Client: The target is an AraC family transcriptional regulator: MSRTSFTLKFKEKVAVFAIEYLTRWRMTVAGDRLVNSSTSVSAIARSLGYESQSAFSAAFKRVKGCSPRQYGPDGQSVGGAALVN

The starting antibody Fv, numbered sequentially along each chain, is: VH: EVQLQESGPSLVKPSQTLSLTCSVTGDSITSDDWSWIRKFPGNKLEYMGYIFGDGYTNYHPSLKSRISITRDTSKNQYYLQLNSVTTEDTATYYCASEESLVWGAGTTVTVSS VL: DIVLTQSPATLSVTPGDSVSLSCRASQSVYDNLHWYQQKSHESPRLLIKYASTLASGIPSRFSGSGSGTDFTLSINSVETEDFGMYFCQQDYTNTQTFGGGTKLEIK

This is the structural model for those sequences.
Amino acid sequence: MSRTSFTLKFKEKVAVFAIEYLTRWRMTVAGDRLVNSSTSVSAIARSLGYESQSAFSAAFKRVKGCSPRQYGPDGQSVGGAALVN
Amino acid sequence: EVQLQESGPSLVKPSQTLSLTCSVTGDSITSDDWSWIRKFPGNKLEYMGYIFGDGYTNYHPSLKSRISITRDTSKNQYYLQLNSVTTEDTATYYCASEESLVWGAGTTVTVSS
Amino acid sequence: DIVLTQSPATLSVTPGDSVSLSCRASQSVYDNLHWYQQKSHESPRLLIKYASTLASGIPSRFSGSGSGTDFTLSINSVETEDFGMYFCQQDYTNTQTFGGGTKLEIK
Repeated sequence: MSRTSFTLKFKEKVAVFAIEYLTRWRMTVAGDRLVNSSTSVSAIARSLGYESQSAFSAAFKRVKGCSPRQYGPDGQSVGGAALVN
Repeated sequence: EVQLQESGPSLVKPSQTLSLTCSVTGDSITSDDWSWIRKFPGNKLEYMGYIFGDGYTNYHPSLKSRISITRDTSKNQYYLQLNSVTTEDTATYYCASEESLVWGAGTTVTVSS
Repeated sequence: DIVLTQSPATLSVTPGDSVSLSCRASQSVYDNLHWYQQKSHESPRLLIKYASTLASGIPSRFSGSGSGTDFTLSINSVETEDFGMYFCQQDYTNTQTFGGGTKLEIK
């Protein structure tokens, strides 16, 4: 393996790691906002640089194990929430 | 391209339940979030609430005691129920997509004896 | 609730004029503000999303600017099909709100 080939492969691995770390950090920030504020899923996704709510929701579900819409504070529910927005 | 169409009665008596249907074509209702909005006489708009693609709901606080938004994914439809209506609920009701920001044509509902 | 205040309430112009419509928010909505046109008996039509992004199929004579609390919709050289109601919407919070609207009418 040439030095040029090794350097390129090393840079690729560092970039992948940095992207995954940033994604996990962003999902932590998103989770905190979903629990602690009245900010909409649309606004949270936008503030984190997502062009679509679908892309944001997929990333959030992968990292947090549930959709952003399910993550919020206790009392959110399907089809009849008693929560105050 | 997504399209939305409201349907339901144009006249409802006070104290009854207003029930409306939104039929969605061009997209699955599980891939977006969907809302109900109404326009009162005098052109004031009120956001009533939405149902997420995963079925969770969020309602305007002033309506939460009497509103219900539900869906049927097999029909690609979602629904508004507003209980105990009064003449102040007379309005044009719209369904809308939250991600694509597309609205239906609206349906006018009059609440009158 | 976040109050959106639109001004003027009515704007009378001649085709060919250039106009600006204002929407002010009672607190920051960042760029989570959208502009719509609604003509009689029609669905609202999205013009501008996220303060400044022109919606698909909308003529380039429409543009949006602003962020935070002060937003402007501009129409360069108004055409006869542009007369109607214009309103802003914020979706920064779960309790979304709308402006009172500006009626654009022929002078």

Consultant: All structures and outcomes here are computed predictions, with no binding measurements behind them.

Client: What do light-chain Asn32Lys and Asn94Ser do in the first round?

Consultant: Predicted binding is much weaker. Asn32 originally rests against target Ala43, while Asn94 in CDR-L3 hydrogen-bonds to the backbone of target Ser38. The variant has no reliable placement, so neither substitution can be singled out.

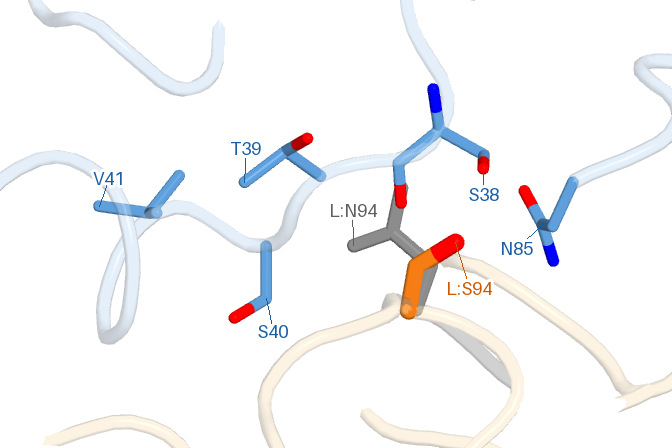
Light-chain Asn94Ser is overlaid on the earlier pose near target Ser38 and Ser40, with the old side chain gray, the new one orange and target residues blue. Here and below, any dashes link polar atoms that lie close in one sampled model; the text follows the consensus of the predictions, so the two can differ.

Client: And heavy-chain Asn58Arg with light-chain Tyr50Trp?

Consultant: That is a predicted gain, and it becomes the baseline. Arg58 in CDR-H2 brushes target Arg69 and Gln76, where Asn58 had no lasting contact. Trp50 in CDR-L2 lies against target Arg46 as tyrosine did. Its broader ring may suit the flat, charged end of arginine, though either substitution could be responsible.

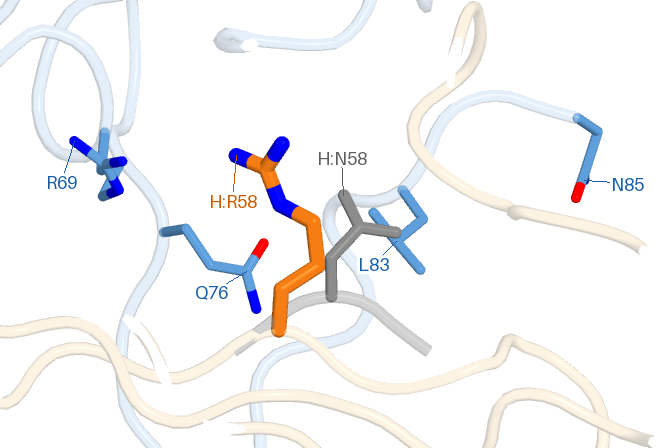
Heavy-chain Asn58Arg is shown with target Arg69 and Gln76.

Client: What about heavy-chain Phe52Trp and Tyr56Phe?

Consultant: The modelled interaction gets stronger, and both carry forward. Trp52 keeps the contact with target Arg69 and also reaches Ser57. Phe56 moves from target Gln70 and Ser77 to Arg69 and Gln76. Fuller aromatic cover of Arg69 plausibly helps, even as heavy-chain Asp54 loses its hydrogen bond to target Ser67.

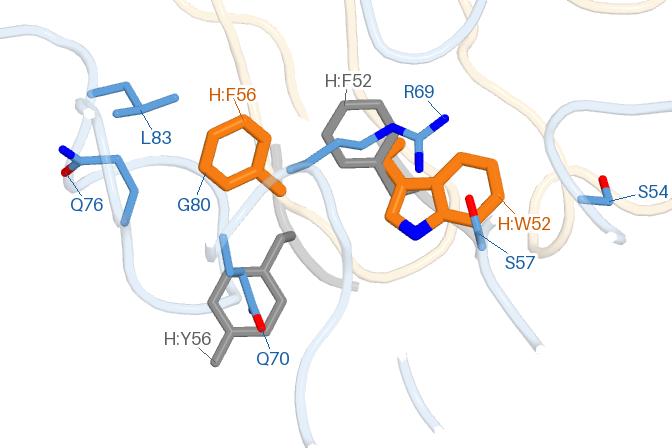
Heavy-chain Phe52Trp and Tyr56Phe appear with target Ser57, Arg69, Gln70 and Gln76.

Client: Heavy-chain Tyr50Ile with light-chain Thr93Ile?

Consultant: A large predicted loss. Tyr50 only grazes target Arg69, and Thr93 only grazes Ser38 and Ser40. The variant cannot be placed with confidence, and such faint contacts do not explain why.

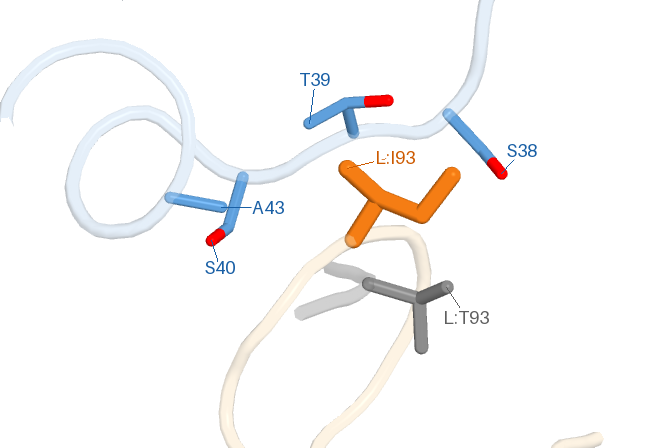
Light-chain Thr93Ile is overlaid on the earlier pose beside target Ser38 and Ser40.

Client: How do heavy-chain Asp54Tyr and Arg58Tyr fare?

Consultant: Predicted binding is far weaker. In the baseline, Asp54 skims target Ser67, Gln70 and Val78, and Arg58 now forms a salt bridge with target Asp74. Tyrosine cannot supply that charge pairing, which may matter, but the new pose is too uncertain to say.

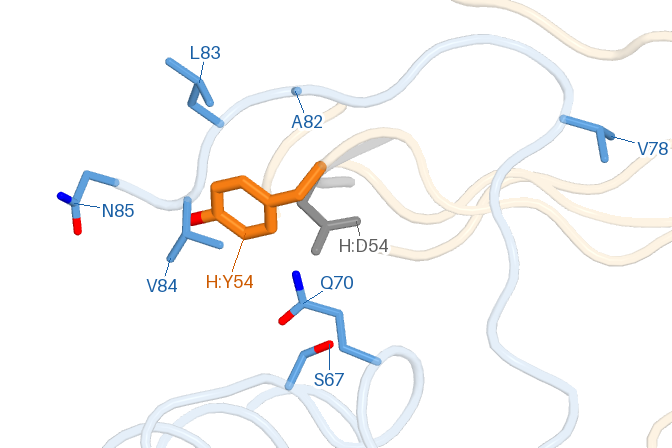
Heavy-chain Asp54Tyr is drawn with target Ser67, Gln70 and Val78.

Client: And heavy-chain Asp54His with Gly55Asn?

Consultant: The modelled interaction gets much weaker. His54 merely brushes target Leu83, and Asn55 loses glycine's backbone hydrogen bond to target Gly80. The heavy-chain Arg58 salt bridge also disappears. Glycine permits unusual backbone angles, so replacing it may reshape CDR-H2.

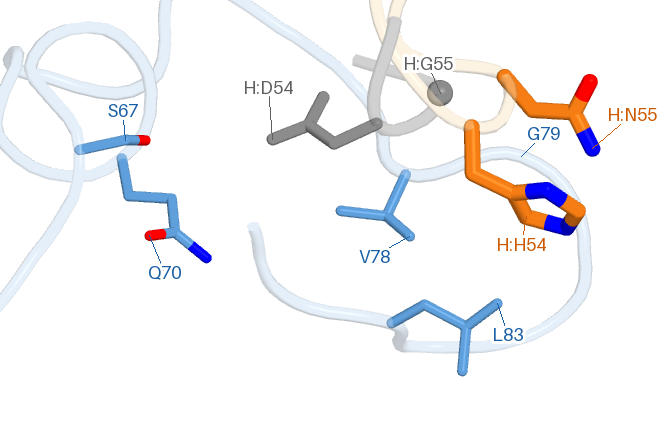
Heavy-chain Asp54His and Gly55Asn are shown near target Ser67, Gln70 and Leu83.

Client: What happens with heavy-chain Asp33Phe and light-chain Asn94Gln?

Consultant: They bring a large predicted loss. Phe33 in CDR-H1 rests on target Gln53 and Arg69 but gives up aspartate's salt bridge to Arg69. Gln94 keeps the backbone pairing with target Ser38, while its side chain bonds to the Thr39 backbone instead. The missing charge is a likely cause.

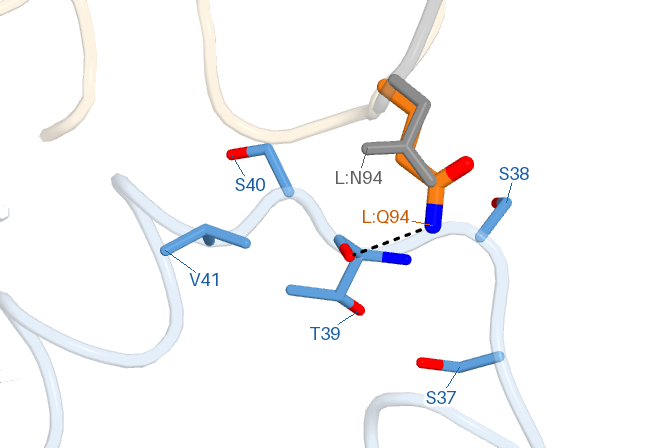
Light-chain Asn94Gln appears with target Ser38, Thr39 and Ser40.

Client: Heavy-chain Asp33Trp with light-chain Trp50Phe?

Consultant: Predicted binding is much weaker. Trp33 still touches target Arg69, without the salt bridge, and Phe50 stays on Arg46 with a smaller ring. An aromatic at position 33 seems a poor stand-in for the negative charge, although Phe50 may contribute.

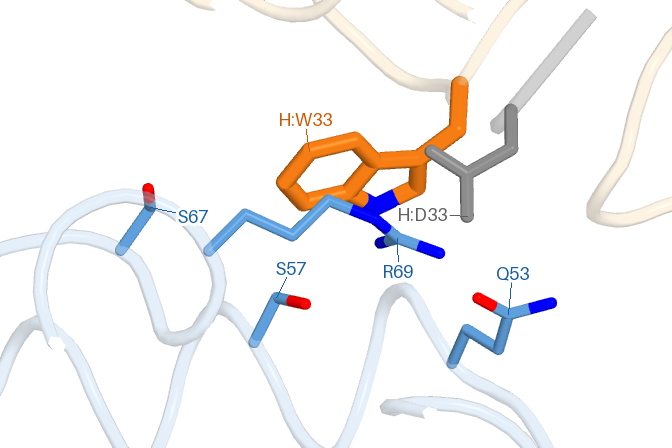
Heavy-chain Asp33Trp is drawn with target Gln53 and Arg69.

Client: What about heavy-chain Asp54Ile and Gly55Leu?

Consultant: The predicted loss is large. No dependable pose emerges, so the fate of glycine's backbone bond to target Gly80 is unknown. Bulkier, hydrophobic side chains may be hard to fit into this stretch of CDR-H2.

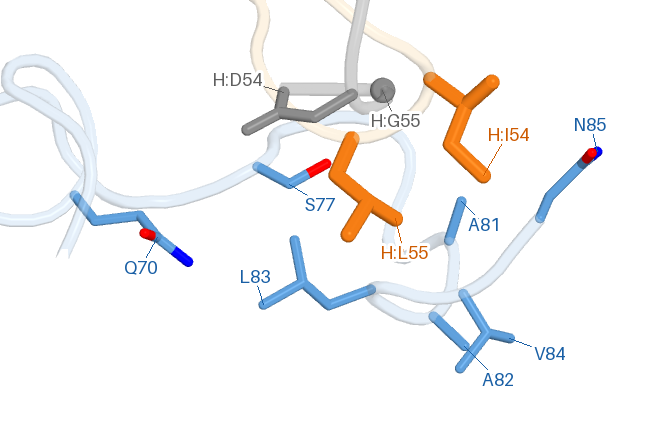
Heavy-chain Asp54Ile and Gly55Leu are shown with target Gln70, Ser77 and Leu83.

Client: And heavy-chain Tyr50Lys with light-chain Tyr92Arg?

Consultant: The modelled interaction gets far weaker, with no trustworthy placement. In the baseline, Tyr92 covers target Thr39 and Ala43 and hydrogen-bonds to Ser40 through its backbone, while Tyr50 borders Arg69. Losing both rings may hurt, as may adding positive charge toward an arginine-bearing surface.

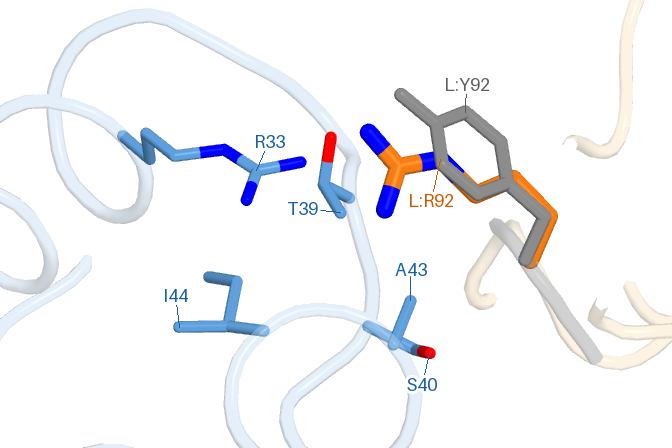
Light-chain Tyr92Arg is overlaid on the earlier pose near target Arg33, Thr39 and Ala43.

Client: How about heavy-chain Asp33Ile and Thr57Asp?

Consultant: Predicted binding is much weaker, and the antibody shifts on the target. Ile33 touches target Gln53 instead of pairing with Arg69, and Asp57 loses threonine's contact with Gly80. Heavy-chain Asp54 takes over a salt bridge to Arg69, apparently without making up the difference.

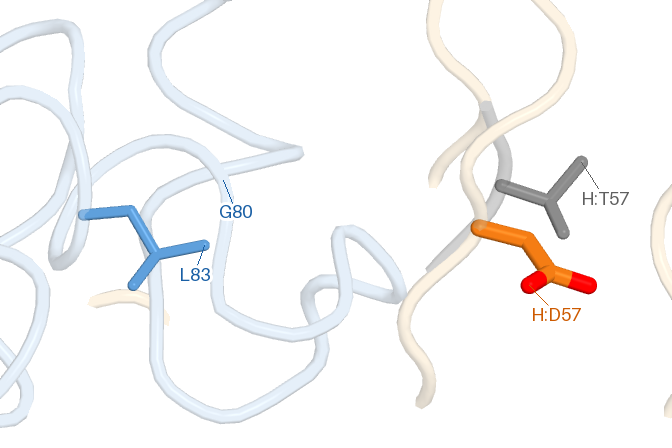
Heavy-chain Thr57Asp appears with target Gly80 and Leu83.

Client: Light-chain Asn32Ser with Asp91Asn?

Consultant: Predicted binding is stronger, making this the baseline. The smaller Ser32 eases away from target Ala43. Asn91 keeps its backbone bond to target Ser40 but drops aspartate's bond to Ser42. Heavy-chain Glu98 now hydrogen-bonds to Ser42, and light-chain Trp50 rests against it too. Removing bulk and a negative charge may let Glu98 approach, though the two effects cannot be separated.

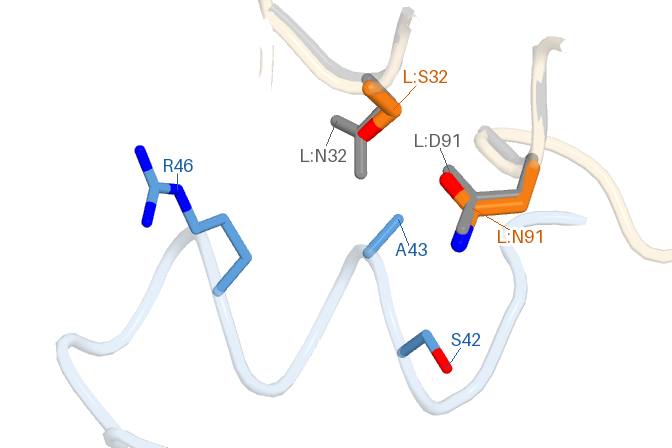
Light-chain Asn32Ser and Asp91Asn are drawn with target Ser42, Ala43 and Arg46.

Client: What do heavy-chain Phe56Gln and light-chain Tyr92Asn do?

Consultant: They give a large predicted loss. Phe56 lies on target Arg69 and Gln70 in this baseline, whereas Gln56 touches Arg69 and Val78. Asn92 retains backbone pairing with target Ser40 but leaves Thr39 and Ala43 uncovered. These polar side chains probably lack the broad surface the rings provide.

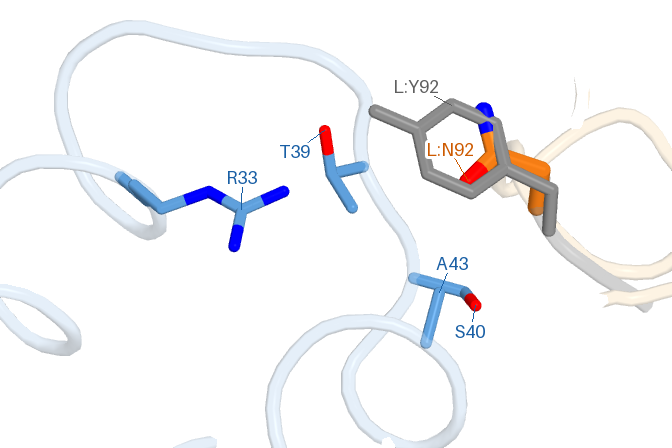
Light-chain Tyr92Asn is shown with target Thr39, Ser40 and Ala43.

Client: And heavy-chain Trp52Met with Phe56Tyr?

Consultant: The modelled interaction gets much weaker, and the pose moves. Met52 keeps target Arg69 but loses Ser57, while Tyr56 keeps Gln70 but leaves Arg69. Heavy-chain Glu98 also lets go of target Ser42. This fits the idea that Arg69 benefits from aromatic cover by both positions.

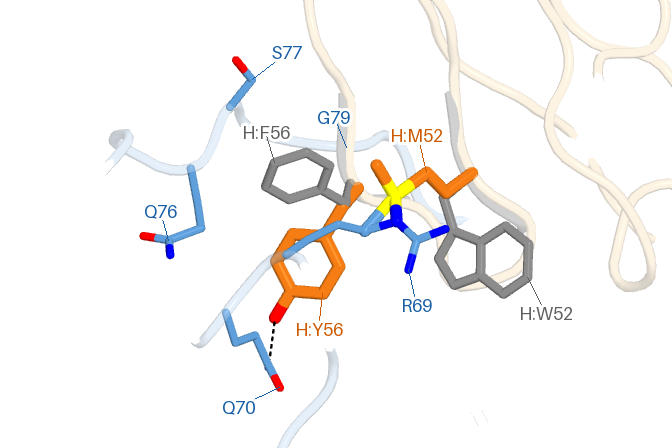
Heavy-chain Trp52Met and Phe56Tyr appear near target Arg69 and Gln70, with the old binder overlaid on the new pose.

Client: What about heavy-chain Glu98Thr and Glu99Gln, in CDR-H3?

Consultant: Predicted binding is far weaker. The shorter Thr98 loses the hydrogen bond to target Ser42. Gln99 still touches target Ser52 but trades bonds to Ser52 and Ser54 for one to the Gln53 backbone. Carboxylates accept hydrogen bonds well, which probably suits these serine hydroxyls.

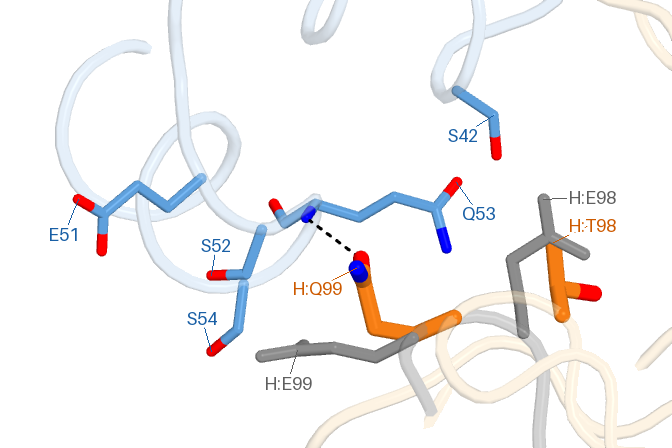
Heavy-chain Glu98Thr and Glu99Gln are drawn with target Ser42, Ser52, Gln53 and Ser54.

Client: Heavy-chain Asp33Ser with light-chain Asp31Tyr?

Consultant: A large predicted loss, with a displaced pose. Ser33 only grazes target Gln53 and Arg69, and Tyr31 in CDR-L1 finds no steady partner. The salt bridges to target Arg69 and Arg46 are both gone, which likely explains the drop.

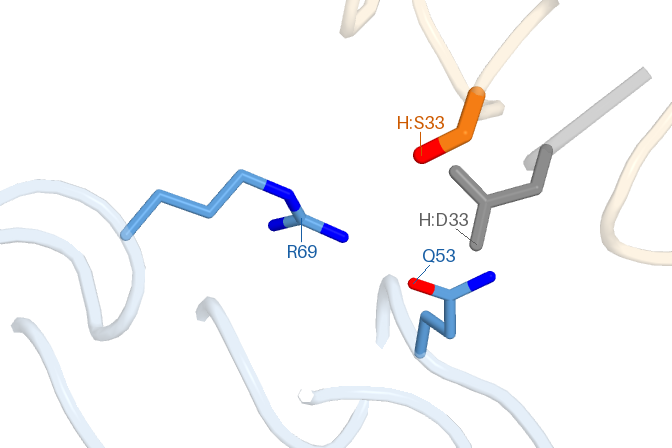
Heavy-chain Asp33Ser is shown with target Gln53 and Arg69.

Client: And heavy-chain Asp32Lys with light-chain Tyr92Asp?

Consultant: The modelled interaction gets weaker. Lys32 loses aspartate's hydrogen bond to target Gln53 and just brushes Ser54. Asp92 keeps backbone pairing with target Ser40 but no longer covers Thr39 and Ala43. Heavy-chain Glu98 moves from target Ser42 to Gln53 and Ser54, perhaps compensating in part.

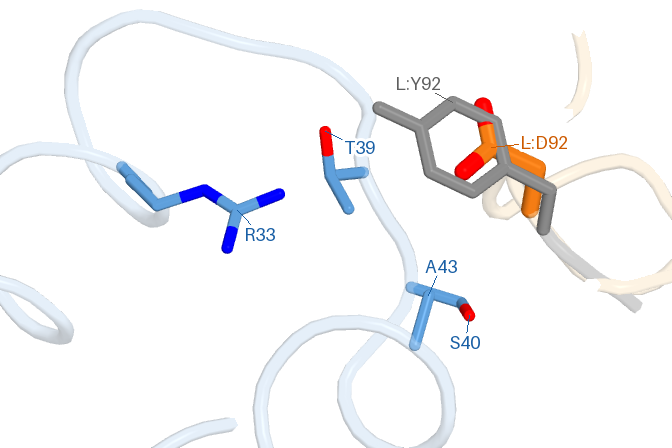
Light-chain Tyr92Asp appears with target Thr39, Ser40 and Ala43.

Client: Which design comes out best overall?

Consultant: The one with heavy-chain Phe52Trp, Tyr56Phe and Asn58Arg, plus light-chain Asn32Ser, Tyr50Trp and Asp91Asn. Its predicted binding is much stronger than the starting antibody's, and its interface is modelled with confidence.

Its sequence is: VH: EVQLQESGPSLVKPSQTLSLTCSVTGDSITSDDWSWIRKFPGNKLEYMGYIWGDGFTRYHPSLKSRISITRDTSKNQYYLQLNSVTTEDTATYYCASEESLVWGAGTTVTVSS VL: DIVLTQSPATLSVTPGDSVSLSCRASQSVYDSLHWYQQKSHESPRLLIKWASTLASGIPSRFSGSGSGTDFTLSINSVETEDFGMYFCQQNYTNTQTFGGGTKLEIK

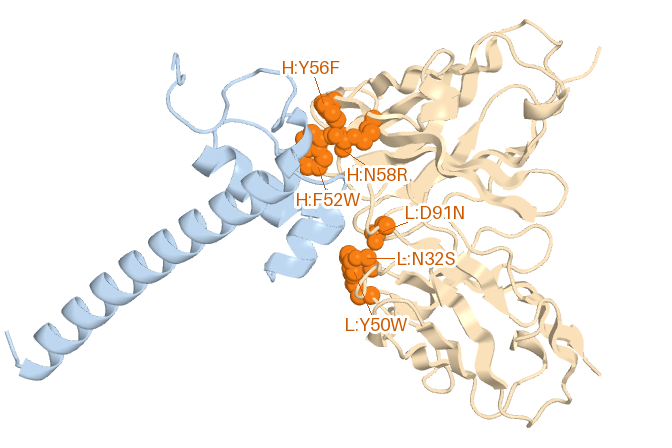
The final complex shows the target in pale blue, the binder in pale orange and the side chains changed from the start as orange spheres.

Client: So what does this target want from a binder?

Consultant: The predictions favor meeting its arginines with both an acid and aromatic rings. Target Arg69 pairs with heavy-chain Asp33 and is covered by Trp52 and Phe56, while target Arg46 has light-chain Asp31 and Trp50.

They also favor acids facing its polar side chains: heavy-chain Glu98 at target Ser42, Glu99 at Ser52 and Ser54, and Asp32 at Gln53. Light-chain Asn91, Tyr92 and Asn94 hold the target's Ser38 to Ser40 loop through backbone hydrogen bonds, with the Tyr92 ring over Thr39 and Ala43. A small residue at light-chain 32 appears to go well with a neutral one at 91.

Substitutions come in pairs throughout, so individual roles remain inferences. Still, the predictions argue against removing those acids, replacing light-chain Tyr92 or Asn94, giving up the rings at heavy-chain 50, 52 and 56, or adding bulk at heavy-chain Asp54 and Gly55.